Designing an antibody Fv against a DUF952 domain-containing protein

The starting design was an antibody Fv that sat on a DUF952 domain-containing protein from Anaerolinea, mainly along one long loop, with the heavy chain also reaching a neighbouring helix. All structures and outcomes here came from computational prediction, and none was measured at the bench.

Target sequence: MILFHILTASDWERARVEGTYRPESLNHEGFIHFSMRDQLLRVANTLFQGKRDLVVIEVESALLQAPLHLEPPLEGGRELFPHLYGALNLDAVRAVGRLSPEGDGAFVRFPDLHPISTHG

Starting design: VH: QVQLVQSGAEVAKPGTSVKLSCKASGYNINIGAMQWVKQRPGQGLEWIGTIETYYGKTGYAQKFQGKATLTADKSSKTVYMHLSSLASEDSAVYYCARLALPPSSGFDYWGQGTSVTVSS VL: DIVMTQSHLSMSTSLGDPVSITCKASQDVYDFVAWYQQKPGQSPRRLIYSASNRDIGVPDRFTGSGAGTDFTFTISSVQAEDLAVYYCQQLFDGPRTFGGGTKLEIK

Predicted starting complex, target first:
Amino acid sequence: MILFHILTASDWERARVEGTYRPESLNHEGFIHFSMRDQLLRVANTLFQGKRDLVVIEVESALLQAPLHLEPPLEGGRELFPHLYGALNLDAVRAVGRLSPEGDGAFVRFPDLHPISTHG
Amino acid sequence: QVQLVQSGAEVAKPGTSVKLSCKASGYNINIGAMQWVKQRPGQGLEWIGTIETYYGKTGYAQKFQGKATLTADKSSKTVYMHLSSLASEDSAVYYCARLALPPSSGFDYWGQGTSVTVSS
Amino acid sequence: DIVMTQSHLSMSTSLGDPVSITCKASQDVYDFVAWYQQKPGQSPRRLIYSASNRDIGVPDRFTGSGAGTDFTFTISSVQAEDLAVYYCQQLFDGPRTFGGGTKLEIK
Repeated sequence: MILFHILTASDWERARVEGTYRPESLNHEGFIHFSMRDQLLRVANTLFQGKRDLVVIEVESALLQAPLHLEPPLEGGRELFPHLYGALNLDAVRAVGRLSPEGDGAFVRFPDLHPISTHG
Repeated sequence: QVQLVQSGAEVAKPGTSVKLSCKASGYNINIGAMQWVKQRPGQGLEWIGTIETYYGKTGYAQKFQGKATLTADKSSKTVYMHLSSLASEDSAVYYCARLALPPSSGFDYWGQGTSVTVSS
Repeated sequence: DIVMTQSHLSMSTSLGDPVSITCKASQDVYDFVAWYQQKPGQSPRRLIYSASNRDIGVPDRFTGSGAGTDFTFTISSVQAEDLAVYYCQQLFDGPRTFGGGTKLEIK
């Protein structure tokens, strides 16, 4: 299963240097938020509107070391999202691309993703 | 050890409001979500809603929208439920319960319950 | 909302006999079902999670089974302390709904 995650470019660079990715959501919610392809832009517009320093990473779920659960948000709802219960091992990351808003701050185009060599 | 301690019994007049509390100890309250459940005398369990405690995000069963309002105070490790416009059908025991992680495992710890009696 | 239906409001049984309580979901909930016991005057207690896993400290006589829409909670040999109401709950979507409960009566 192919998953997507939005993060800042600086957080992605830090993760590559450290060899693992541990966002604040692990401390606050207990998991890392992921999106299916058809959820990505809605998430970007809901949580990241107008932000210009973002990247999207493409992750192969079969390569994840931590448990992955498809479940609703903690605040409820009917839509299910992938949640990773632990750190992201970087050898599961297949591609990265810049996520940029339009002039009005909206995200309307799925990002162009480029394969990467993992270090980790 | 995890403990959920709820506030004491309430007796209230119709048309008034009440604020119930649920204090958590023995775990990091900043992780996960707290649930509220209603049980009328001799009747079953009704899910009221959920609050994700770090960001304060909430979700409610449709029946309880406008009736119940959930808030959290991270510094006192307490979640609150405000019940408005009390009527006789609001007479019940109200439980708080912790959502397990992952949420598919259900509610792993329950408070002792708070009795609310609405009498005219 | 997903409706969880427990077809029996109450069941009467003798000490030492087996009993099974059923729960039907209005749609596929996979194995995302928990079972709770509520003894008279007490808070609910989780006994089973993920349809078939016993919680810590739950005796072996309590078992759960099922997936999809049909779930069963079984007590293999009913004890006096098992007098309670038993609830199923689905955890598949965000409105985390309960079944109506099945009261186990002994004697």

With each chain numbered sequentially, the target's loop ran through P72, P73, L74, E75, G76, G77 and R78. Heavy-chain CDR-H2 lay against target L74 and E75 and reached H28 on the helix, while CDR-H3 rested on target H69, E71 and Y85. Light-chain D1 and D93 formed salt bridges with target R78. Each trial was built on the best design so far, the baseline, and compared with it.

Trial 1 combined heavy-chain G32→F/T58→K with light-chain D93→E. The glycine had grazed target H28, E29 and L74, the threonine had brushed E75, and the aspartate had paired with R78. The variant was predicted to bind worse. It could not be placed reliably on the target, and no one replacement could be blamed.

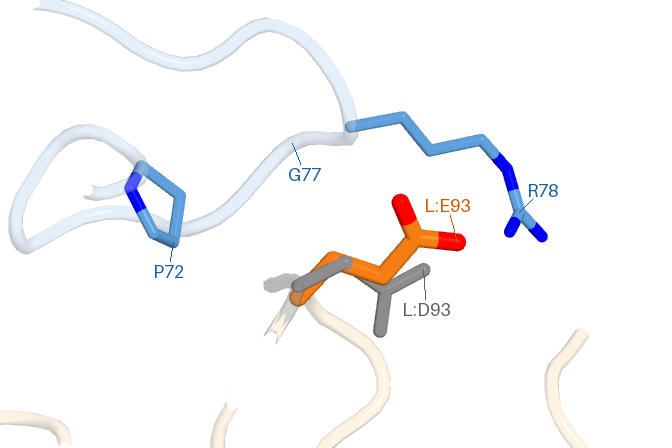
Light-chain D93→E is laid onto the earlier pose near target P72, G77 and R78, with the old side chain gray, the new one orange and target residues blue. The close-ups each come from a single predicted structure, whose polar contacts are dashed; only those that persist from model to model count as bonds in the text.

Trial 2 made heavy-chain Y54→S/K57→R and light-chain G94→S. The tyrosine had packed against and hydrogen-bonded to target H28, the lysine had leaned on E75, and the glycine had shared a backbone hydrogen bond with G77. The result was a predicted loss. With the pose uncertain, removal of the tyrosine's contacts was only one possible cause.

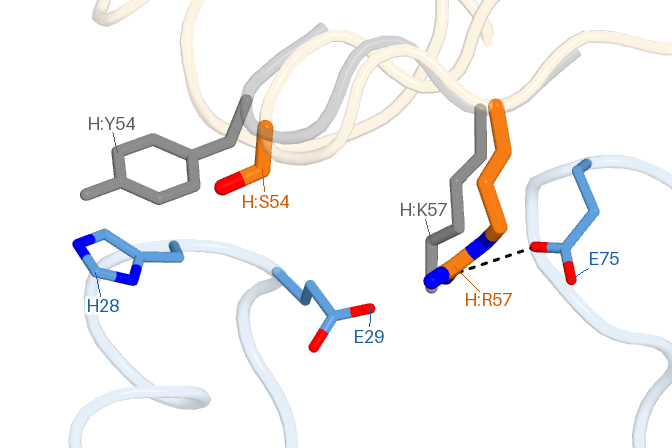
Heavy-chain Y54→S/K57→R are shown with target H28, E29 and E75.

Trial 3 was light-chain P95→E, at a CDR-L3 proline that only skimmed target R78. This design was predicted to bind better and became the baseline. The glutamate made just glancing contact with target G77 and R78, while light-chain D93 lost its salt bridge and heavy-chain I31 and L101 lost packing. An acid near an arginine was chemically reasonable, but the contacts did not explain the gain.

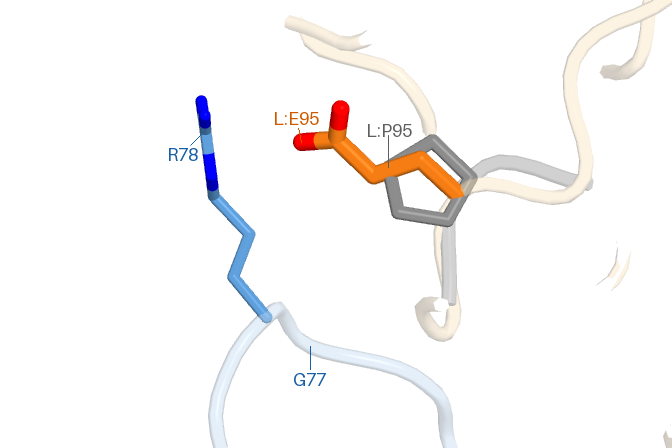
Light-chain P95→E is shown beside target G77 and R78.

Trial 4 tested light-chain G94→I, at the glycine whose backbone bonded to target G77. A large predicted loss followed, with no dependable pose. Probably the two backbones ran too close in this arrangement to admit a branched side chain, or the turn needed glycine's flexibility.

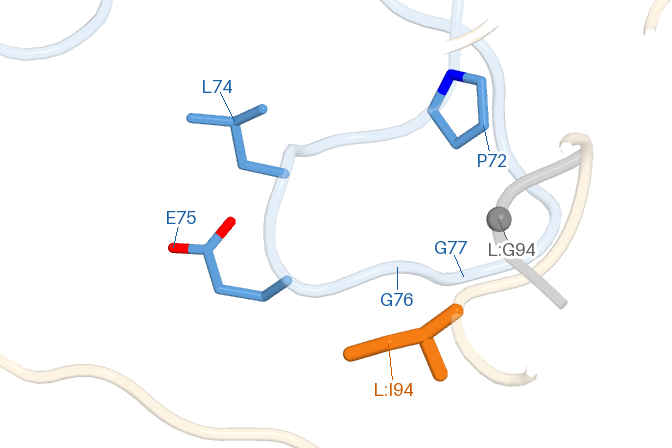
Light-chain G94→I is shown with target P72 and L74 through G77.

In trial 5, heavy-chain G32→H changed the CDR-H1 glycine lying at the fringe of target H28, E29 and L74. The variant was predicted to bind far worse. No trustworthy complex emerged, as with the phenylalanine in trial 1, which suggested that a ring had little room here while the target lay so near.

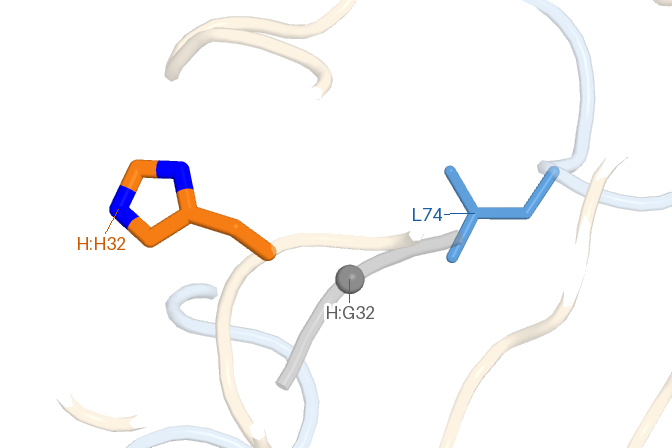
Heavy-chain G32→H is shown with target L74.

Trial 6 made light-chain R96→Y, replacing a CDR-L3 arginine that hydrogen-bonded to the backbone of target P73 and L74. It gave a predicted gain and was carried forward. The tyrosine lay against target P72, heavy-chain A33 now met L74, and light-chain E95 formed a salt bridge with R78. Aromatic rings pair well with proline, and this one may have helped the target's loop settle between the chains.

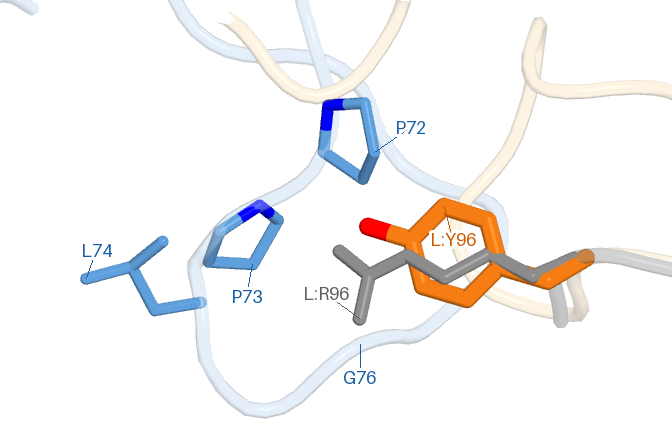
Light-chain R96→Y is shown among target P72, P73, L74 and G76.

Trial 7 touched each heavy-chain CDR with A33→P/E52→R/P103→K. The alanine and glutamate had both contacted target L74, the glutamate also lying near the like charge of E29, and the proline had rested on E71. The combination was predicted to bind better, and all three replacements entered the baseline.

Heavy-chain R52 now formed salt bridges with target E29 and E75. Heavy-chain K103 hydrogen-bonded through its backbone to target E71 and also bonded to the backbone of P73, and all three new residues packed around L74. Heavy-chain N30, I31 and Y55 gained contacts with target H28, G30 and E29 respectively, while heavy-chain T50 and G59 let go of the loop, so the binder seemed to have shifted. Turning repulsion into attraction was a plausible reason for the gain, although no variant isolated it.

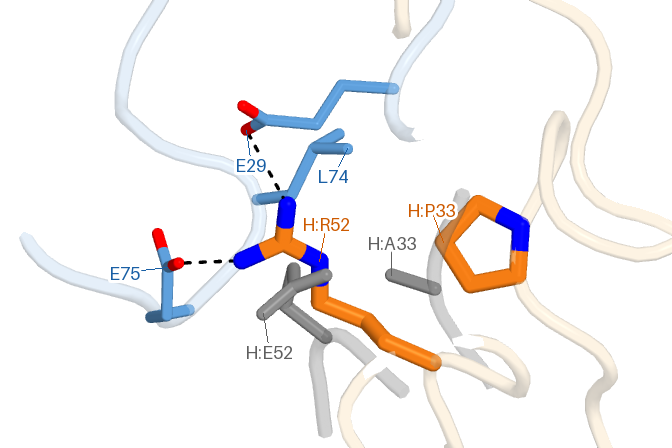
Heavy-chain A33→P/E52→R are shown with target E29, L74 and E75.

Trial 8 joined heavy-chain I29→F/T53→P to light-chain G94→I. Neither heavy-chain residue had a lasting target contact, and the glycine by now only brushed target G76 and G77. Predicted binding was essentially unchanged, so the baseline stayed. The isoleucine met target G76, light-chain D93 bonded to the backbone of G77, and heavy-chain K103 added packing against E71 and P72. The replacement that had been so costly in trial 4 was now tolerated, perhaps because the baseline no longer relied on that glycine's backbone bond.

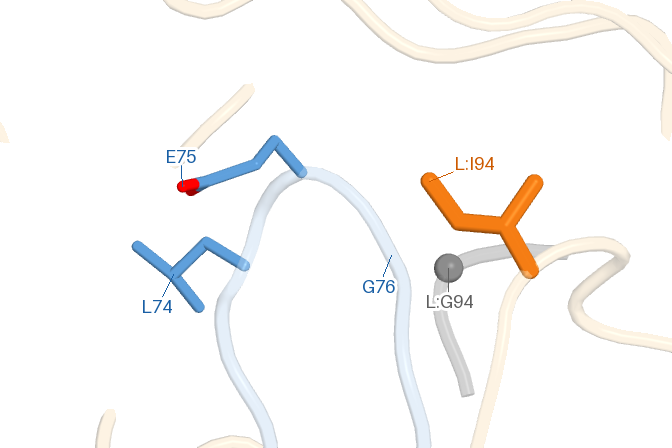
Light-chain G94→I is shown near target L74, E75 and G76.

Trial 9 returned to CDR-H1 with heavy-chain G32→Y, where the glycine now made no consistent contact with the target. There was neither a predicted gain nor a loss, and the glycine was kept. The tyrosine found no partner either. Heavy-chain K103 gained packing against target E71, while heavy-chain N30 and P33 lost theirs. Presumably the shift in trial 7 had left room for a ring.

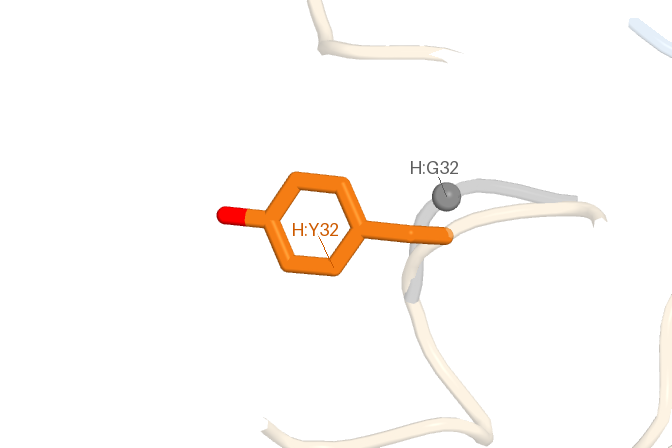
Heavy-chain G32→Y is shown, with no target residue near enough to draw.

Trial 10 was light-chain F32→A, at a CDR-L1 ring that lay against target E71 and P72. This variant was predicted to bind worse. The alanine fell short of the target, heavy-chain Y55 lost its hydrogen bond to target E29, and heavy-chain L101 came off L74. The ring probably both covered the start of the loop and steadied the wider interface.

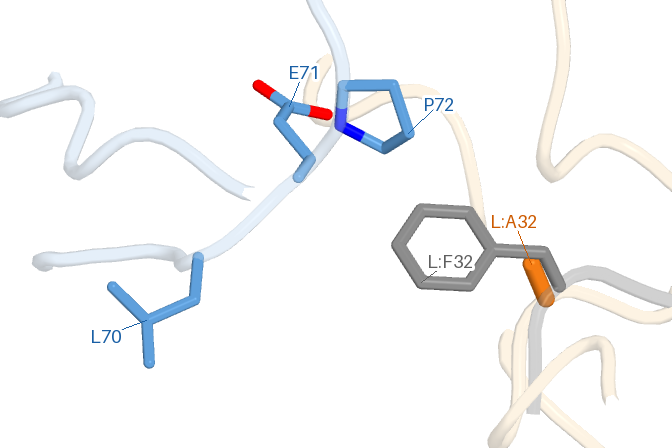
Light-chain F32→A is shown with target L70, E71 and P72.

Trial 11 introduced heavy-chain L99→E at a CDR-H3 leucine in marginal contact with target L74. The predicted loss was large. The glutamate made no stable contact, and packing disappeared between heavy-chain N30 and target H28, heavy-chain L101 and target L74, and light-chain I2 and target R78. New contacts from heavy-chain K103 and light-chain F32 did not compensate. The leucine may have supported CDR-H3, and a charge would likely be costly so near the hydrophobic cluster around target L74.

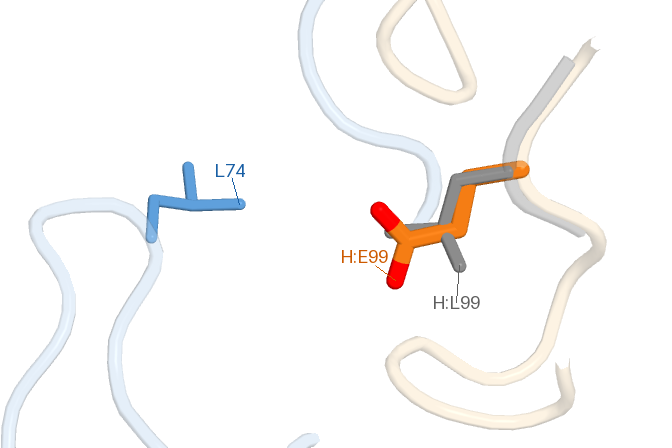
Heavy-chain L99→E is shown with target L74.

In trial 12, heavy-chain P102→Y replaced the CDR-H3 proline seated on target H69 and Y85. The design was predicted to bind far worse, and its position on the target could not be resolved. The proline's compact shape, its restraint on the backbone, or both probably mattered.

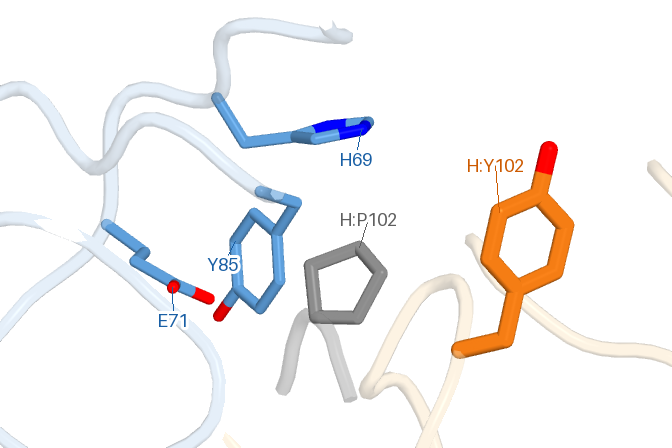
Heavy-chain P102→Y is laid onto the earlier pose beside target H69, E71 and Y85.

Trial 13 made light-chain G94→V alone, at the glycine skimming target G76 and G77. Predicted binding stayed level, and the valine was not adopted. It packed against target G76, and light-chain D93 gained contacts with G77 and R78. As in trial 8, a branched side chain fitted, but the added contacts brought no evident benefit.

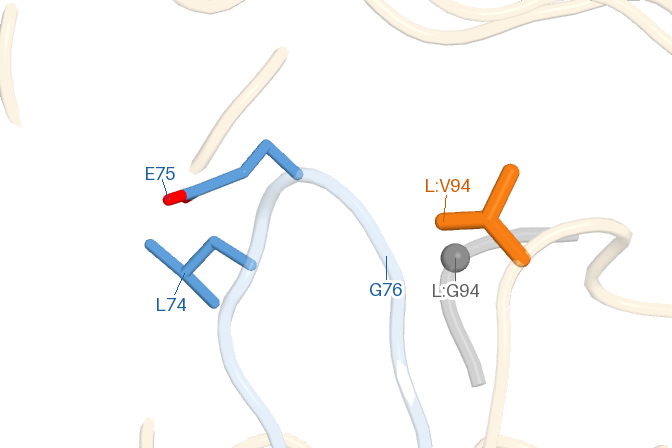
Light-chain G94→V is shown near target L74, E75 and G76.

Trial 14 combined heavy-chain K103→R/S105→G with light-chain E95→P. The lysine had bonded to target E71 and P73 and lain against L74, whereas the serine and glutamate had no persistent target contact. Together the replacements produced a predicted loss. The arginine kept the hydrogen bonds and added one to the backbone of target P72, but packed there instead of on L74. Heavy-chain N30 and L101 and light-chain F92 also lost packing. Looser enclosure of target L74 may have contributed, though the other two replacements could have altered their own loops.

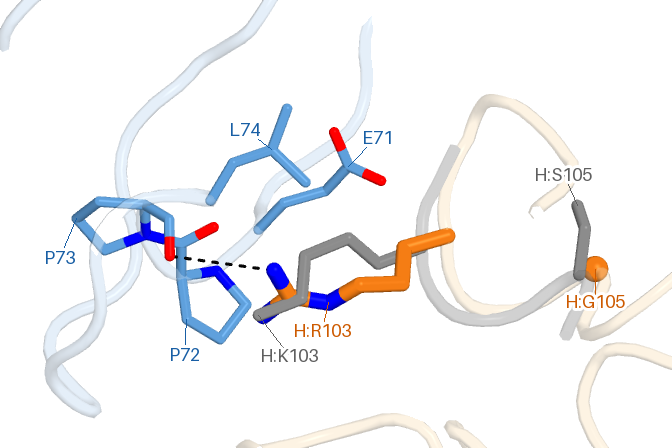
Heavy-chain K103→R/S105→G are shown with target E71, P72, P73 and L74.

The best design overall came from trial 7 and carried heavy-chain A33→P/E52→R/P103→K and light-chain P95→E/R96→Y. It was predicted to bind far better than the start, with a confidently modelled interface.

Final design: VH: QVQLVQSGAEVAKPGTSVKLSCKASGYNINIGPMQWVKQRPGQGLEWIGTIRTYYGKTGYAQKFQGKATLTADKSSKTVYMHLSSLASEDSAVYYCARLALPKSSGFDYWGQGTSVTVSS VL: DIVMTQSHLSMSTSLGDPVSITCKASQDVYDFVAWYQQKPGQSPRRLIYSASNRDIGVPDRFTGSGAGTDFTFTISSVQAEDLAVYYCQQLFDGEYTFGGGTKLEIK

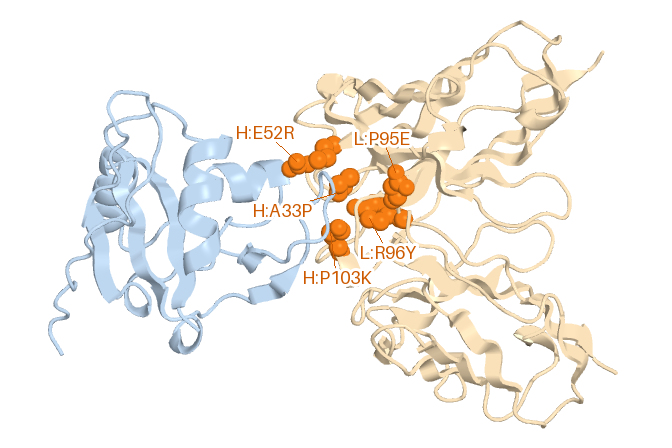
The whole final complex is shown with the target pale blue, the binder pale orange and the side chains that differ from the start as orange spheres.

For this target, the predictions favored surrounding L74 with nonpolar surface, supplied by heavy-chain P33 and L101 and the long side chains of R52 and K103, and meeting target E29 and E75 with a positive charge at heavy-chain 52. They favored a compact proline at heavy-chain 102 against target H69 and Y85, and an aromatic ring at light-chain 32 against target E71 and P72. In the best design, light-chain F92 and D93 gave target R78 a ring and an acid. Light-chain E95 and Y96 each brought a predicted gain, although neither remained a steady contact.

The predictions disfavored an acid at heavy-chain 99, a bulky ring at heavy-chain 102 and trimming light-chain F32. Bulk at heavy-chain 32 or light-chain 94 was costly in the earlier arrangement and merely neutral in the later one, so glycine remained the safer choice at both.